Mutating a minibinder against a Streptomyces OsmC family protein

Our target is an OsmC family protein from Streptomyces, with this sequence: MFAASLATCVAFYAGRYLQRHGLPRAGLRVRTEFTMAADRPARVVSVRLVIVPPPALSAERHAAMLTVATHCTVHNTLHEPPVIDIGLEA

We start from this 88-residue minibinder: SIEEIIEAFEEQVKEFAEMFPEDADKIYEVSEKVKKLAKELMKKLGGEPEAVLIALNAILGARLIAGDNVTVKAEKEGNHYTVDVEFN

Predicted starting complex, target first:
């Protein structure tokens, strides 16, 4: 669930950065690499998100796009860190 | 099961729409197209429900910007998974 939310957020924000600045998006790639545990319980052990900028995007913009995608994810997690409480309710 | 994956995806879509209320109608509209990919992704990702869910979410995020102009590559090798979405 957390990894899935990251994938949505990073792809959306990287794309939205280009859209809001009127920059070319063709060739932008967002790659989610993850490893599942070999044992039980089934769980995601590691997640890596890689933004591959579009070829037409100048290198000056790479850091800003990454910052936007990272700040969204970092801000949401750090500002409202998960308090995990699992319970049963009849 | 594919039904459990779709149900989980729909819950995540609802949460994402609540974060971006001005985009909510579009988020729901796009999500309906994306969830149709669940069966194909299940095959490509070796039947792992969490991997399919991650893939559906990655595709959703990209399609909200690029519409149908998104290319997806989903791969599994052992316990390592890759979902690559390309905006066109």
């Amino acid at each position: 669930m957390f990894a899935a939310s990251l994938a949505t957020c990073v792809a959306f924000y990287a794309g939205r950065y280009l859209q809001r600045h009127g920059l070319p998006r063709a060739g932008l790639r967002v790659r989610t690499e993850f490893t599942m545990a070999a044992d039980r319980p089934a769980r995601v052990v590691s997640v890596r998100l890689v933004i591959v900028p579009p070829p037409a995007l100048s290198a000056e913009r790479h850091a800003a796009m990454l910052t936007v995608a990272t700040h969204c994810t970092v801000h949401n997690t750090l500002h409202e860190p998960p308090v995990i409480d699992i319970g049963l309710e009849a | 099961s594919i039904e459990e994956i779709i149900e989980a995806f729909e819950e995540q879509v609802k949460e994402f729409a609540e974060m971006f209320p001005e985009d909510a109608d579009k988020i729901y509209e796009v999500s309906e197209k994306v969830k149709k990919l669940a069966k194909e992704l299940m095959k490509k990702l070796g039947g792992e429900p969490e991997a399919v869910l991650i893939a559906l979410n990655a595709i959703l995020g990209a399609r909200l910007i690029a519409g149908d102009n998104v290319t997806v590559k989903a791969e599994k090798e052992g316990n390592h998974y890759t979902v690559d979405v390309e905006f066109n």

The structures here are computed, and every effect on binding is a prediction drawn from them, not a measurement.

We begin with I54V, in the binder's third helix, where isoleucine rests against the target's A3, A4, T32 and F34. Predicted affinity is essentially unchanged, so the starting design remains the current lead. Valine reaches the same four residues, which suggests that the extra carbon of isoleucine adds little.

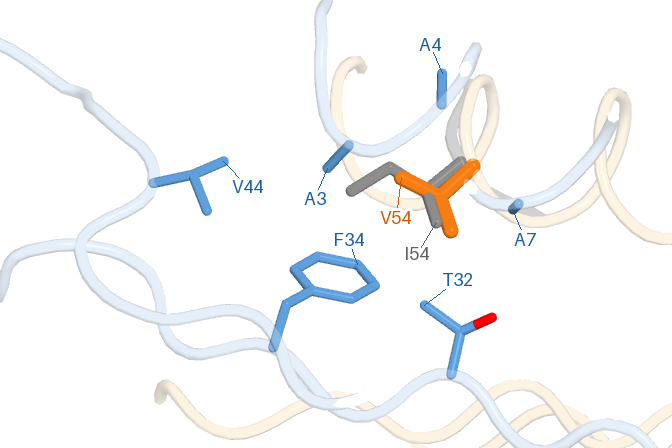
I54V among target A3, A4, T32 and F34, with the old side chain gray, the new one orange and the target's residues blue. Each close-up shows one of several predicted models, with close polar atoms joined by dashes; the text counts only contacts that most of the models share.

Now take three mutations in that helix: E50I, L53T and A58L. E50 hydrogen-bonds to the backbone of target M1 and lies against M36 and V44. L53 only brushes target A4, and A58 grazes A7, T8, A11 and T32.

Predicted affinity rises, and this variant becomes the current lead. I50 sits against target M36 and A42, T53 lightly touches M1 and A4, and L58 settles onto A7 and V30. Elsewhere, binder D84 gains a salt bridge to target R31, while I54 loses T32. Removing a charge from nonpolar surroundings and filling space with leucine could both help, but we cannot credit any one mutation.

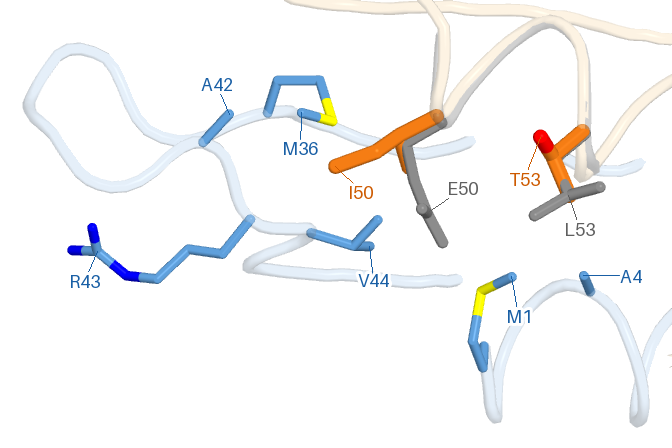
E50I and L53T, with target M1, A4, M36, A42 and V44.

Next come F16L, A62L and Y81F. In the first helix, F16 leans on target T8 and F12. A62, in the third, just reaches target A11. Y81, on the binder's second strand, pairs with the backbone of target F34 and contacts both F34 and M36.

Predicted binding is sharply reduced, and we keep the current lead. The variant cannot be placed reliably on the target, so there are no new contacts to read. Leucine might crowd position 62 or poorly replace the ring at 16, but these are guesses.

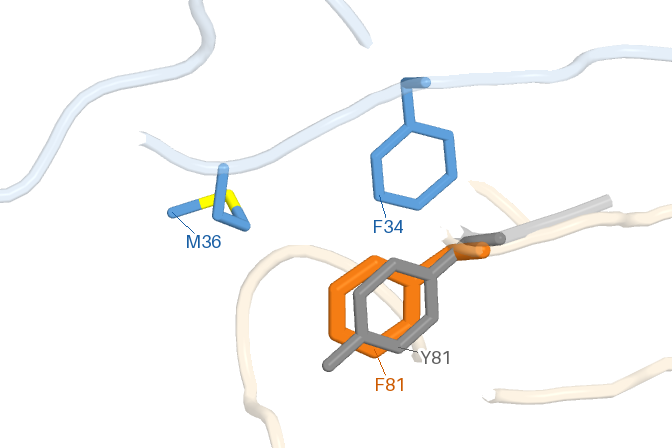
Y81F beside target F34 and M36.

Consider Y81F together with L58K and F87L. L58 covers target A7 and V30. F87, at the end of the second strand, lies against target G15, R25 and L28 and makes backbone hydrogen bonds to G27 and L28.

Here predicted affinity is far lower, and the variant is dropped. F81 preserves the tyrosine's contacts, and K58 even adds hydrogen bonds to target T32 and the V30 backbone. L87 keeps the strand pairing but loses G15 and R25. Burying a lysine can cost more than its hydrogen bonds repay, and the smaller residue at 87 may leave a gap. Either could contribute.

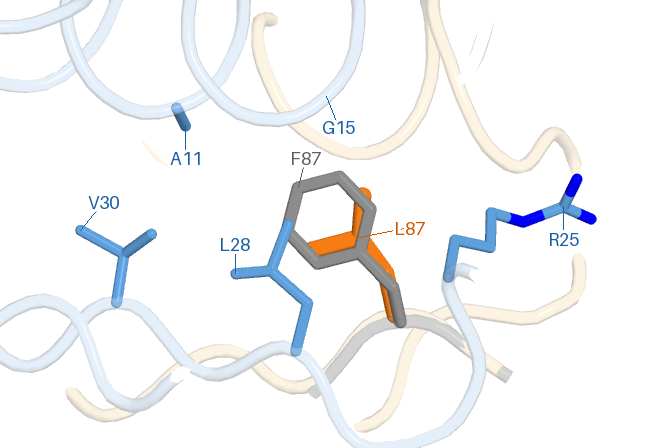
F87L with target G15, R25 and L28.

Another variant combines Q12P, F16Y and I50V. Q12, in the first helix, skims target M1, A4 and S5, while F16 rests on T8 and F12, and I50 on M36 and A42.

Predicted affinity falls steeply, so the current lead stands. P12 has no stable contact, Y16 retains only T8, and V50 only M36. Binder F20, A66 and V85 also lose their packing on target F12, R25 and V30, respectively. Proline lacks the backbone hydrogen that a helix needs, so a distorted first helix is plausible, though the added hydroxyl at 16 could also matter.

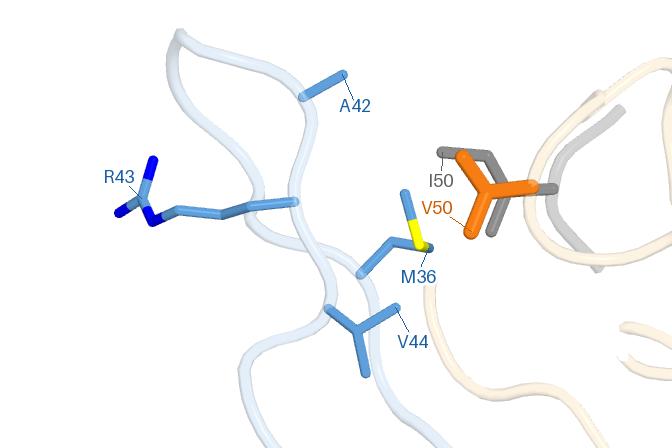
I50V near target M36, A42 and V44.

Let us move to I65W, late in the third helix, where isoleucine lies across target F12, G15 and R16. Predicted binding is about the same, and we stay with isoleucine. Tryptophan keeps those partners, reaches Q19, and hydrogen-bonds to the F12 backbone, while its own backbone bonds to R25. However, binder A66 and N88 lose their contacts with R25, and F87 loses G15. The gains and losses may simply cancel.

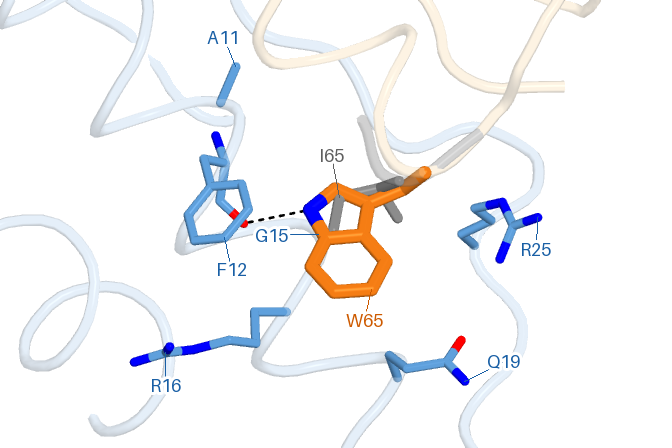
I65W with target F12, G15, R16, Q19 and R25.

What about I50V alone, where isoleucine touches target M36 and A42? Predicted affinity hardly moves, and I50 stays. Valine holds on to M36 and trades A42 for M1, so either branched nonpolar residue seems to fit. This points to Q12P, F16Y or their combination as the likelier source of the earlier drop.

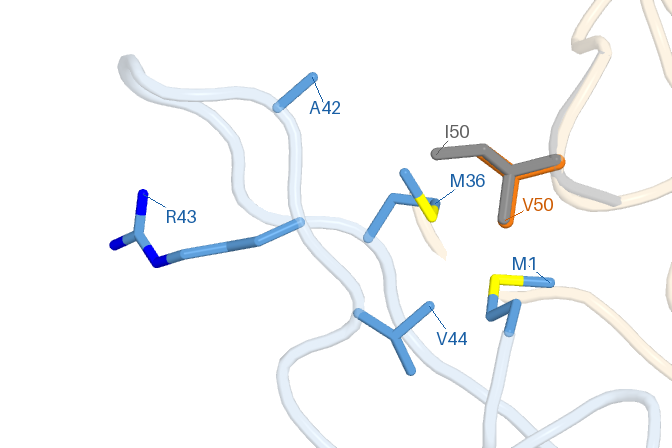
I50V with target M1, M36 and A42.

With I65Y, we again replace the isoleucine over target F12, G15 and R16. Predicted affinity is lower, and the mutation is not kept. Tyrosine retains all three, adds Q19, and bonds through its backbone to R25, while binder V85 slips off target V30. Bulk alone is an unlikely cause, since the larger tryptophan is tolerated, and the contacts do not clearly explain the difference.

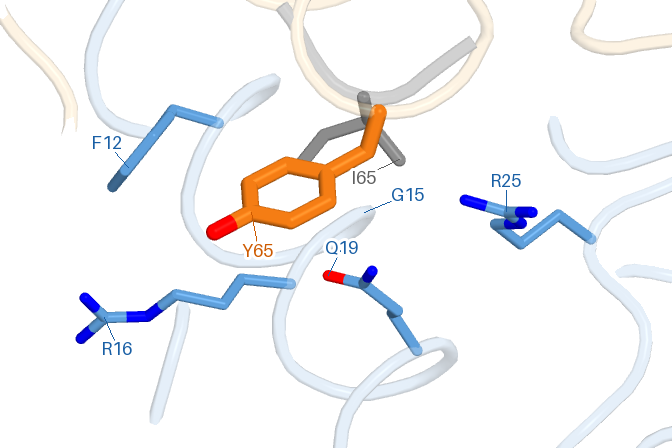
I65Y with target F12, G15, R16 and Q19.

One position along, A66Y replaces an alanine that sits against target R25. The result is a large fall in predicted affinity, leaving the current lead in place. No dependable bound arrangement emerges. We can only infer that there may be too little room here for a ring.

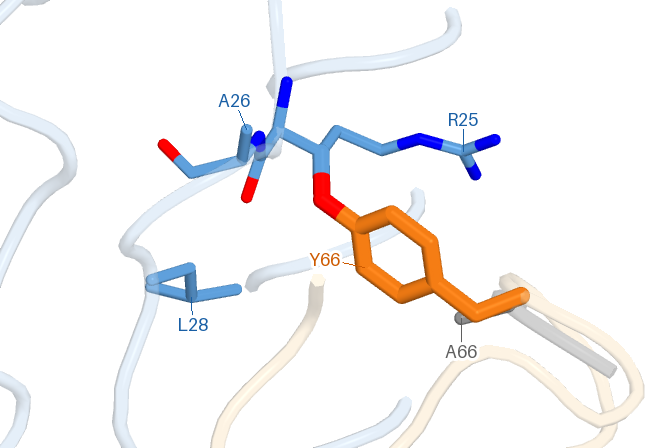
A66Y near target R25, A26 and L28.

We return to position 54 with I54F. In the current lead, this isoleucine contacts target A3, A4 and F34. Predicted binding is reduced, so I54 remains. Phenylalanine touches those three plus M1, T32 and V47, yet the wider reach brings no benefit. Given that valine is tolerated in the starting design, the site probably suits a compact side chain better than a rigid ring.

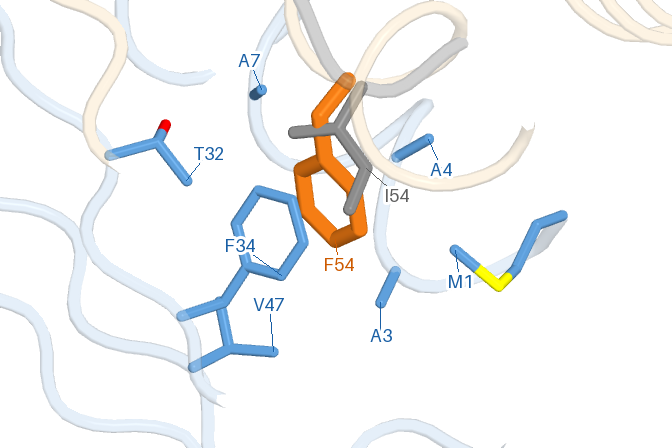
I54F among target M1, A3, A4, T32, F34 and V47.

Now look at G61A, I65V and N79L. G61, in the third helix, lightly meets target T8, A11 and F12, and I65 spans F12, G15 and R16. N79, in the loop before the second strand, makes both backbone and side-chain hydrogen bonds to the backbone of target M36.

Predicted affinity is much lower, and none of the three is adopted. A61 presses on T8 and F12, V65 loses R16, and L79 gives up the side-chain hydrogen bond while touching target A38. Also gone are the binder's I50 contact with A42, its N57 side-chain bond to T8 and its D84 salt bridge to R31. A methyl group at 61 might push the helices apart, but its effect is not isolated.

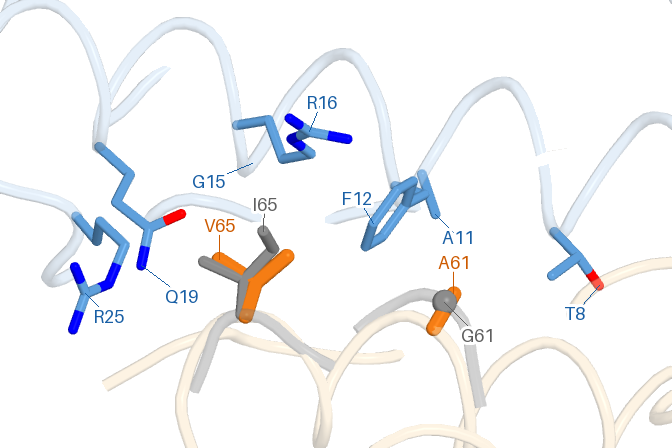
I65V and G61A with target T8, A11, F12, G15 and R16.

V30A changes the binder's own V30, a second-helix residue with no lasting target contact. Predicted binding is effectively unchanged, and we keep valine. Alanine makes no stable contact either, and although binder F87 loses target G15, the interface appears to depend little on this mutation.

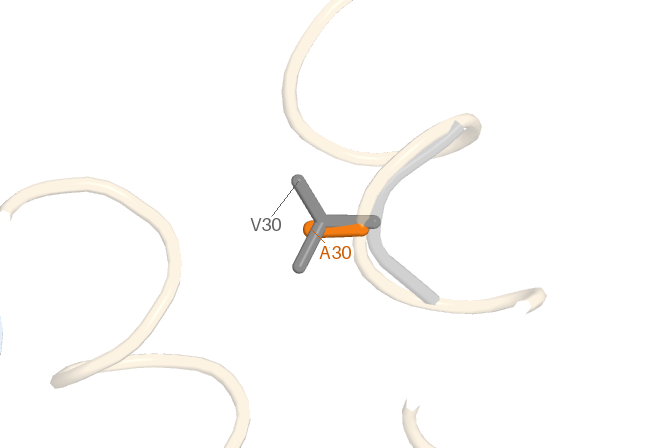
V30A in the binder, with no target residue close enough to draw.

On the second strand, D84E lengthens an aspartate that forms salt bridges with target R29 and R31 and also rests against R31. Predicted binding is improved, giving us a new current lead. Glutamate keeps both salt bridges and now lies against both arginines. Its extra methylene probably lets it fit along their side chains while preserving the charge pairing. Farther away, binder Q12 gains a hydrogen bond to target S5.

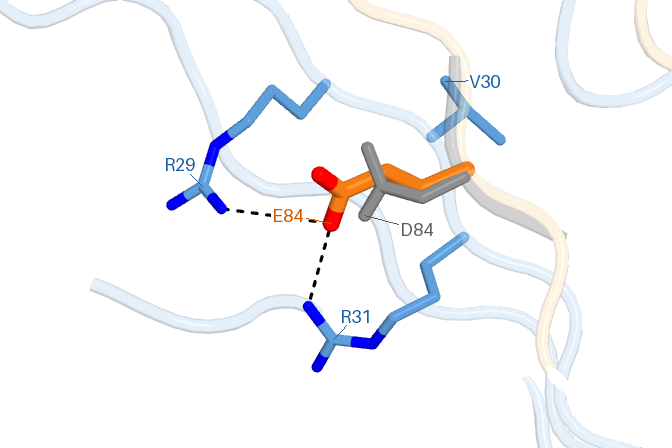
D84E with target R29, V30 and R31.

I59T alters a third-helix residue that makes no persistent contact with the target. We see little change in predicted affinity, and isoleucine stays. Threonine does not engage the target either, which probably explains the small effect.

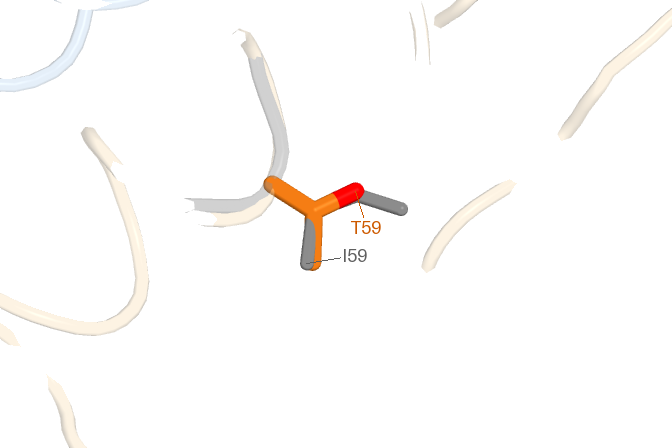
I59T, with no target residue near enough to show.

With A66T, we revisit the alanine against target R25. Predicted affinity holds about level, and the current lead is retained. Threonine only grazes R25. Set beside tyrosine, this suggests that the position accepts a small side chain and that close contact with the arginine is dispensable.

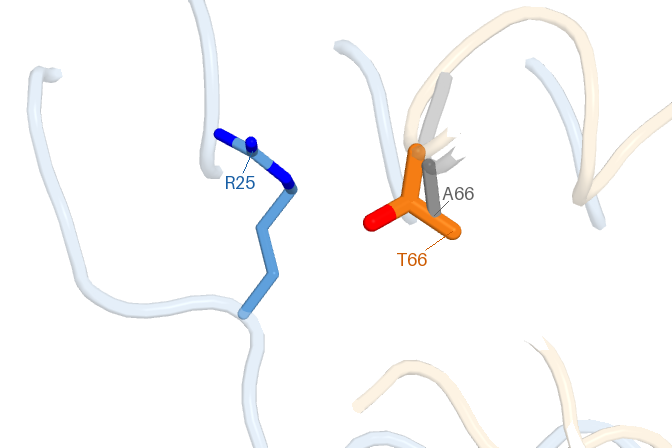
A66T beside target R25.

Take Q12K, L56M and I65V together. Q12 now contacts target M1 and hydrogen-bonds to its backbone and to S5. L56, in the third helix, has no steady partner on the target, and I65 covers F12, G15 and R16.

Predicted binding is roughly unchanged, so these mutations are not carried forward. K12 keeps M1 but loses both hydrogen bonds, and M56 still has no stable contact. V65 touches all three former partners plus Q19, and binder V83 gains packing on target T32. Barring compensation, the Q12 bonds seem nonessential and valine seems acceptable at 65. That shifts suspicion for the earlier loss toward G61A or N79L.

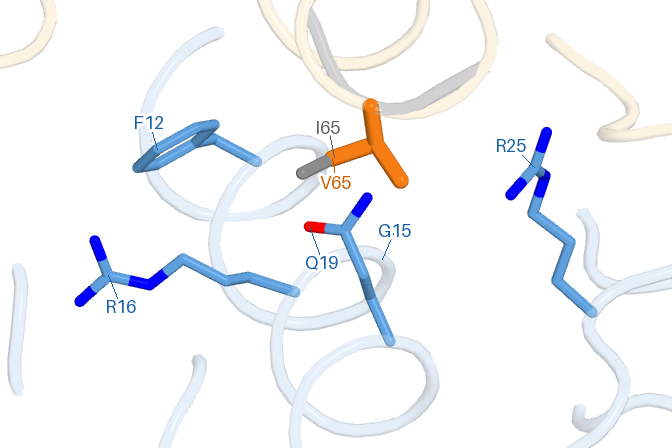
I65V with target F12, G15, R16 and Q19.

The best design overall carries E50I, L53T, A58L and D84E. Its predicted affinity is higher than that of the starting design, and its interface is modeled with confidence. Here is its sequence: SIEEIIEAFEEQVKEFAEMFPEDADKIYEVSEKVKKLAKELMKKLGGEPIAVTIALNLILGARLIAGDNVTVKAEKEGNHYTVEVEFN

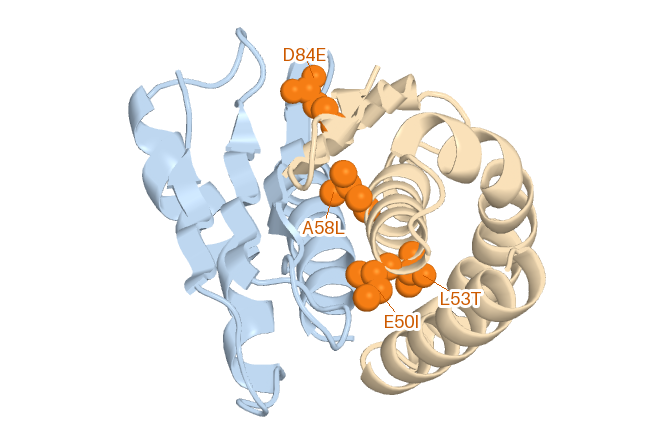
The final complex, with the target pale blue, the binder pale orange and side chains that differ from the start as orange spheres.

So what does this target want? The predictions favor a binder strand, running from about N79 to F87, that pairs with the target's backbone from M36 to G27. Along it, Y81 covers target F34 and M36, F87 lies against G15, R25 and L28, and an acid at 84 meets R29 and R31, with glutamate preferred to aspartate.

Beside that strand, the favored third helix offers compact nonpolar side chains: isoleucine or valine at 50 and 54, leucine at 58, and isoleucine at 65, where tryptophan is also tolerated. Binder N57 hydrogen-bonds to target T8, position 66 stays small, and F16 and F20 gather around target F12.

The predictions argue against phenylalanine at 54 and tyrosine at 65 or 66. On weaker evidence, from combined mutations, they also discourage proline at 12, lysine at 58, enlarging G61 or A62, and replacing F16, N79 or F87. Across these models, a side chain that suits the available space and charge does better than one that merely touches more of the target.